# Recognizing a hydrophobic patch with a charged rim: an antibody Fv against BtrV

The site on BtrV, a putative anti-sigma factor antagonist from Bordetella bronchiseptica, poses a problem of mixed chemistry. Its helices display leucine, isoleucine and phenylalanine beside acidic and basic residues, so a binder must cover nonpolar surface while accommodating nearby charges. All structures here are models, and the effects on binding are estimates that no experiment has tested.

Target sequence: MKLTMDKIDGMLIACLQGVVNSANAEQLEAELAAQVDKGERRVVLDLGRLDYISSAGLRVVLLVAKQLRQVQGELVLCELKPHVREVFEISGFLSIFPVANSREAAAAAFKTALPR

Starting Fv: VH: EVQLVESGGGLVQPGGSLRLSCAASGFTFRKYLMNWVRQAPGKGLEWVGEIEIKVHRYTTHYAESVKGRFTISRDDSKNSLYLQMNSLKTEDTAVYYCARFGFFDLLLAFQGITDMPWGQGTTVTVSS VL: DIVMTQTPLSLSVTPGQPASISCKSSQSLLLYRNVNPLNWVLQKPGQSPQRLIYEGSNRASGVPDRFSGSGSGTDFTLKISRVEAEDVGVYYCMQDKDLPTFGQGTKLEIK

Predicted complex (target, then binder):
């Protein structure tokens, strides 16, 4: 699992690559949580290079979203491959998190403040 | 209305086998990890095991006391959860419940859904 | 496995009086700052368990406000400000941080 960060227009773009499972889920949580602690409030999780996510990984996404909501922040998902999209859809994530087709679309969504 | 209904309990001799079923309705069964929990007569609740959803390859986990003897399965097309119990011991005597809880409870709480559905239970008695 | 220890195992309470039940875990349940996957459930006589408290301190839908949960990490408390006759049953704490485990239960009876 590899996580890379970029800041664009006051947003944090977190690009998640590879496999998220129970062996690395705690590390992922710690890295994302640290960014929110530092003041990041508009977070985009780019899943375009994600191959697999376990239920442990999905729990991390929920925990980070909960942390953001507590500080009036927002989590947006983008770049979902078909197989990863299926996991998020079946698990009910797509009904409660904003989803964009690209990083660019996610950035515009924050500026307009239009979650679904 | 969310409903879970267990069946298949009965009297069985030590060393025997029994298969329990849990019929689910009122929610999209295939979206949720499901659990079996048991309660021996006069005793507390004991988690037995869990089964994940299809996209997580129906991965199962078990309490140490039943590992190797019990097998959980599910049929999403029939909204049904199963517990195959083999090599039964007298200490397996209990009321067996199916229940919906797991990591998705955080998601459901986001949506204001905070109940934890349990079935009414089915009784298994293991005795000579 | 995370061991959950409840005290007391039995309570006998005069109606209208408060009750308090402690639950201690063998490991911290804290997943993130203030998120503890700790539930309190009540099993009334002849009934299936029902959730009272989720995430350590939040009342489930329909649960009277005389029930409250508190604590974090390893030490959790369920309080009933004024016990009523319908509160009779066995109270369990349950963790869902790892493979689920329950406390031994606390039987509440009316004096």

Numbering is sequential along each chain. Binder residues carry the prefix VH or VL, and target residues carry none.

Initially, CDR-H3 covers L58, L62 and I96, CDR-H2 lies against S55 and V87, and the light chain meets D37, R59 and K66. Each variant is built on and compared with the reference, the best design so far.

## 1. VH F110Q

VH F110Q leaves predicted binding about the same. The CDR-H3 phenylalanine rests against A65, K66, R69 and I96, whereas glutamine only grazes L62 and K66. New CDR-H2 contacts with Y52, V87 and I90 may offset the loss. The starting design remains the reference.

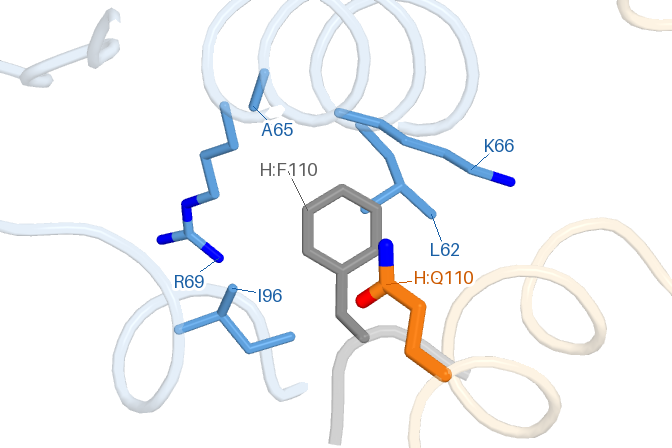
VH F110Q near L62, K66 and I96, with the old side chain gray, the new one orange and target residues blue. Dashes in these pictures mark polar contacts in a single prediction; the text follows the consensus of the predictions, so the two can differ.

## 2. VL L31D

With VL L31D, the modelled interaction is essentially unchanged, and the edit is dropped. In CDR-L1, leucine lies against R59 and L63. Aspartate keeps the L63 contact and forms a salt bridge with R59, but repulsion from nearby E29 may cancel the benefit.

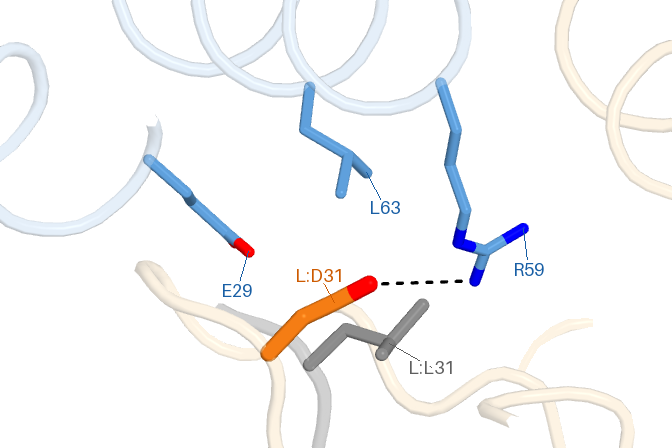
VL L31D beside E29, R59 and L63.

## 3. VH K31S

VH K31S is predicted to improve binding greatly. The CDR-H1 lysine merely leans on I90, while serine hydrogen-bonds to its backbone, and VH L107 gains contact with F93. A short polar side chain seems to suit this close approach to the main chain. This variant becomes the reference.

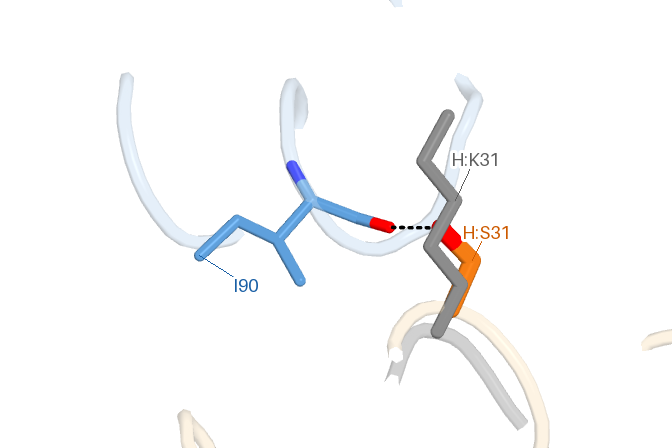
VH K31S next to I90.

## 4. VH R57V + VH L106Y + VH F110L

The modelled interaction gets much weaker with VH R57V + VH L106Y + VH F110L. Valine gives up a marginal CDR-H2 contact with Y52. In CDR-H3, close packing along L62, L63, A65, K66, R69 and I96 gives way to glancing contacts. Lost nonpolar coverage is a plausible cause, though no single edit can be blamed. None is kept.

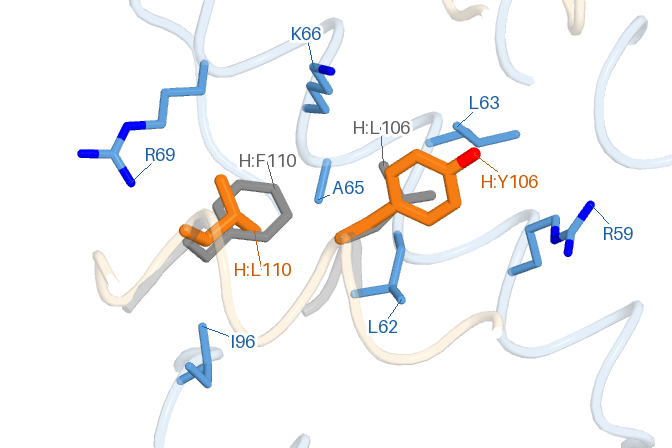
VH L106Y + VH F110L with L62, L63, K66 and R69.

## 5. VH S31R + VH E52D + VL Y32G

Together, VH S31R + VH E52D + VL Y32G are predicted to impair binding. Arginine forfeits the hydrogen bond to the I90 backbone. Glycine removes the CDR-L1 tyrosine's packing and its hydrogen bonds to D37 and Q67, while either acid at VH 52 only brushes S55. These effects cannot be separated, and the reference stands.

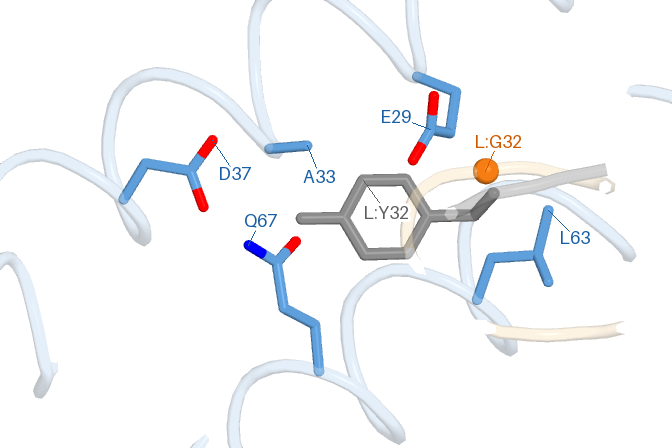
VL Y32G near E29, A33, D37 and Q67.

## 6. VH R57F + VH L107I + VH Q111L

VH R57F + VH L107I + VH Q111L makes the modelled interaction far weaker and is set aside. Phenylalanine, like arginine, scarcely reaches Y52, and VH 111 still meets I96. Isoleucine retains L62, F93 and I96 but loses G92, and neighboring CDR-H3 residues lose contacts with R59, L63 and A65. The loop may sit less well as a whole.

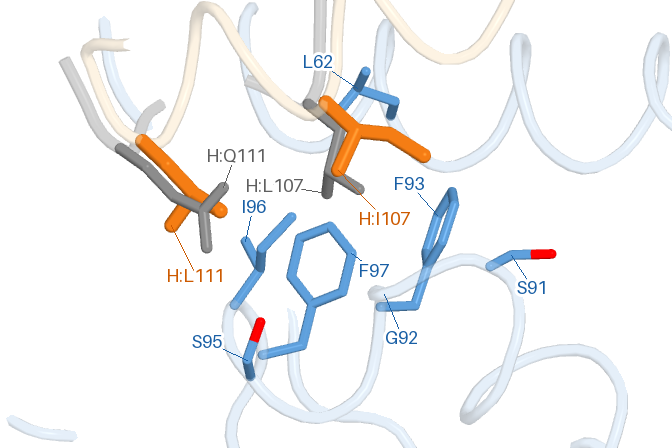
VH L107I + VH Q111L with L62, G92, F93 and I96.

## 7. VH L107W + VL Y32H + VL N34A

Predicted binding falls sharply with VH L107W + VL Y32H + VL N34A. Tryptophan adds contact with F97 and a hydrogen bond to the S91 backbone, but VH F110 loses A65 and R69. Histidine bonds to E29 in place of D37 and Q67, and alanine only skims Q70. Crowding in CDR-H3 or the altered light-chain bonds could be responsible. The reference is retained.

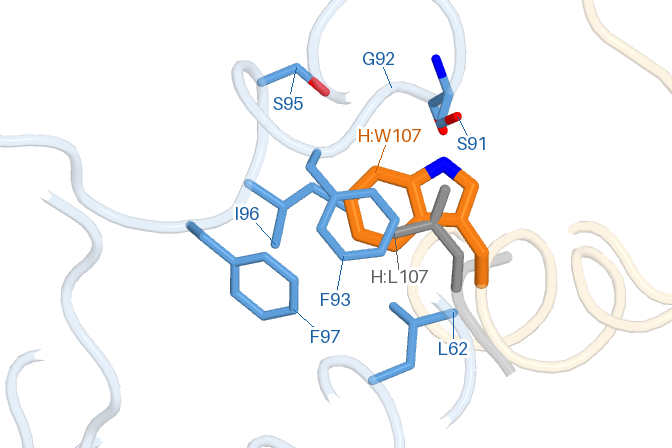
VH L107W among L62, S91, F93, I96 and F97.

## 8. VH R57F

On its own, VH R57F strengthens the modelled interaction and is carried forward. Where arginine hardly meets Y52, phenylalanine now packs against it, plausibly because two aromatic rings offer matching nonpolar surfaces. The loss in variant 6 therefore probably involves the accompanying edits.

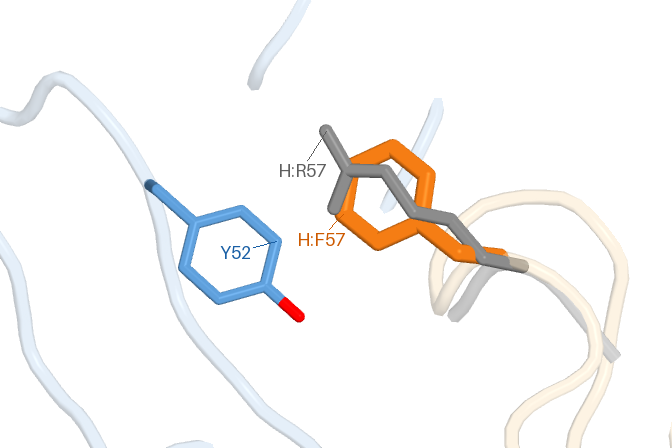
VH R57F beside Y52.

## 9. VH F110Y + VL Y32K + VL R33Q

VH F110Y + VL Y32K + VL R33Q is predicted to impair binding severely and is not adopted. The new tyrosine hydrogen-bonds to the backbone of A65 and K66. However, lysine loses the hydrogen bond to D37, and glutamine trades the D37 salt bridge for a bond to Q67. Leaving D37 without these partners may contribute, although no edit is isolated.

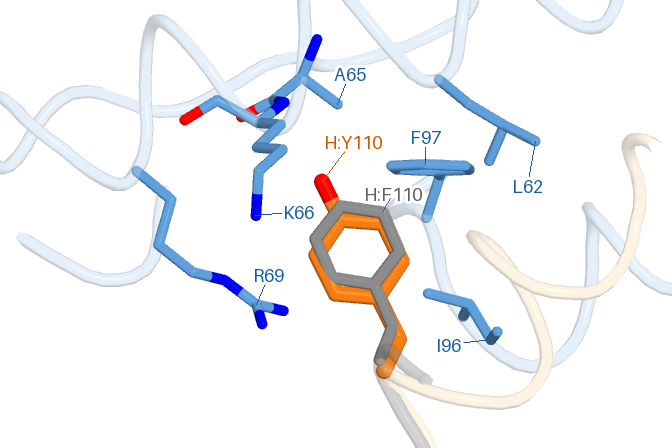
VH F110Y with A65, K66, R69 and I96.

## 10. VH S31F

With VH S31F, the modelled interaction gets much weaker. Phenylalanine covers I90 and G92, but its ring cannot replace the hydrogen bond to the I90 backbone. CDR-H2 contacts also shift, with VH E52 losing its bond to S55. Serine stays, its small size and hydroxyl apparently worth more than added packing.

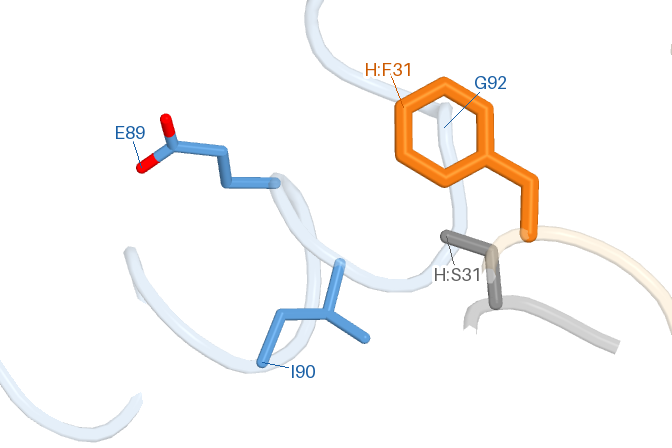
VH S31F near E89, I90 and G92.

## 11. VH F103W + VH F104Q + VL Y32G

The combination VH F103W + VH F104Q + VL Y32G is predicted to improve binding and becomes the reference. In CDR-H3, tryptophan keeps S55 and L58 and exchanges R59 for the nonpolar L62 and F93. Neither residue at VH 104 consistently touches the target, and glycine sheds most of the tyrosine's contacts. This variant alone cannot show which edit helps.

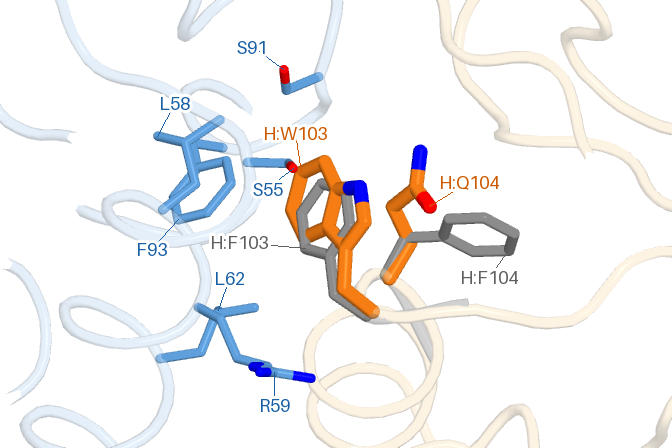
VH F103W + VH F104Q with S55, L58, L62 and F93.

## 12. VH W103F

The reversal VH W103F has little effect on predicted binding, so tryptophan stays. Phenylalanine regains R59 and gives up L62 and F93. The gain in variant 11 thus seems to owe more to VH F104Q, VL Y32G or both, for reasons the contacts do not reveal.

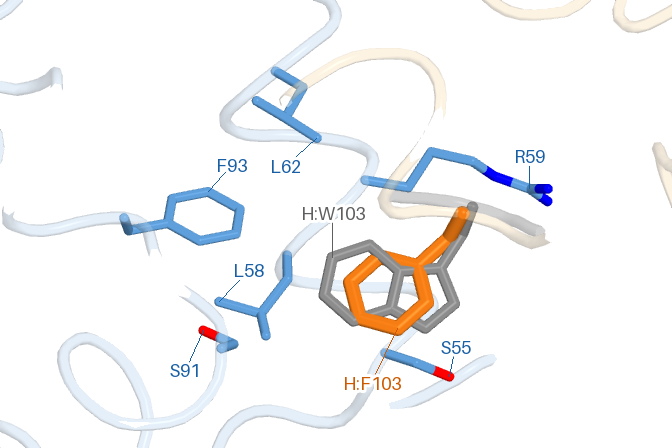
VH W103F among L58, R59, L62 and F93.

## 13. VH H56N

VH H56N slightly weakens the modelled interaction. The CDR-H2 histidine lies along Y52, S54 and S55 and hydrogen-bonds to the backbone of I53 and S55. Asparagine holds only S55, which suggests that it spans this stretch less fully. Histidine is retained.

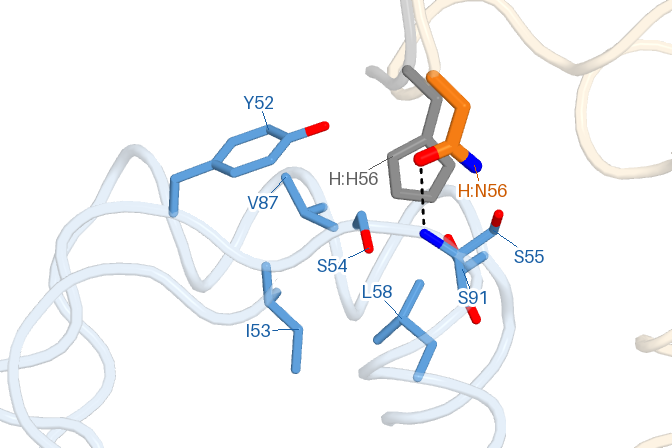
VH H56N beside Y52, I53, S54 and S55.

## 14. VH V55M

Predicted binding holds steady with VH V55M. Methionine meets the same E86, V87 and I90 as the CDR-H2 valine, so its extra length appears to add little. The reference keeps valine.

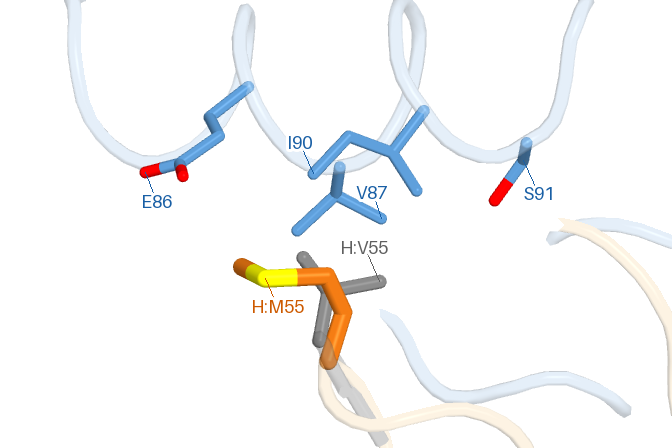
VH V55M near E86, V87 and I90.

## 15. VH H56I + VH L106R + VL V35F

VH H56I + VH L106R + VL V35F leaves the modelled interaction about as strong as before. Isoleucine loses histidine's backbone hydrogen bonds, arginine keeps L62 but brings positive charge near K66, and phenylalanine keeps L63 but loses K66. The contacts do not explain why this is tolerated. The edits are not carried forward.

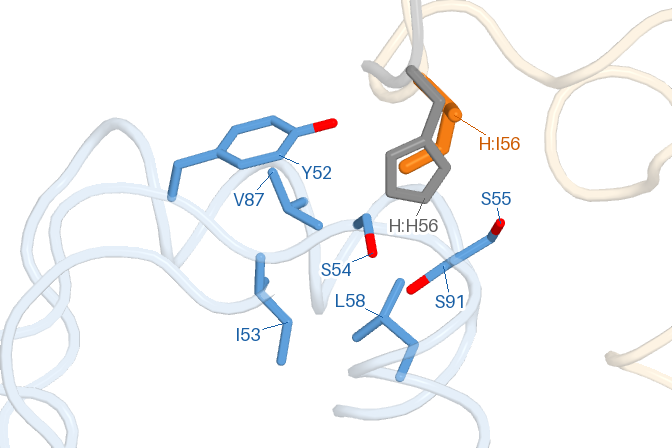
VH H56I with I53, S54, S55 and L58.

## What BtrV wants from a binder

The best design is variant 11, which carries VH K31S + VH R57F + VH F103W + VH F104Q + VL Y32G. It is predicted to bind far better than the starting Fv, and its interface is modelled with confidence.

Final Fv: VH: EVQLVESGGGLVQPGGSLRLSCAASGFTFRSYLMNWVRQAPGKGLEWVGEIEIKVHFYTTHYAESVKGRFTISRDDSKNSLYLQMNSLKTEDTAVYYCARFGWQDLLLAFQGITDMPWGQGTTVTVSS VL: DIVMTQTPLSLSVTPGQPASISCKSSQSLLLGRNVNPLNWVLQKPGQSPQRLIYEGSNRASGVPDRFSGSGSGTDFTLKISRVEAEDVGVYYCMQDKDLPTFGQGTKLEIK

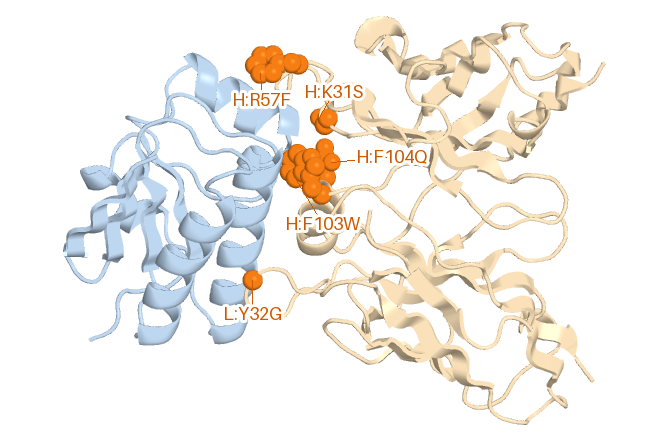
The final complex, with BtrV pale blue, the Fv pale orange and side chains that differ from the start as orange spheres.

The predictions most clearly favor a small hydrogen-bonding serine at VH 31, facing the I90 backbone, and an aromatic ring at VH 57, against Y52. They mildly prefer histidine to asparagine at VH 56.

The nonpolar center is covered by VH W103, VH L106, VH L107 and VH F110. At the rim, VL R33 and VL E55 pair with the opposite charges of D37 and K66. Some positions allow latitude: VH 103 accepts phenylalanine or tryptophan, VH 55 accepts valine or methionine, VH 110 tolerates glutamine, and VL 32 can do without a ring.

The models disfavor bulky residues at VH 31. They also suggest caution in replacing VH L107 or removing the salt bridge to D37, although that evidence comes only from combined edits.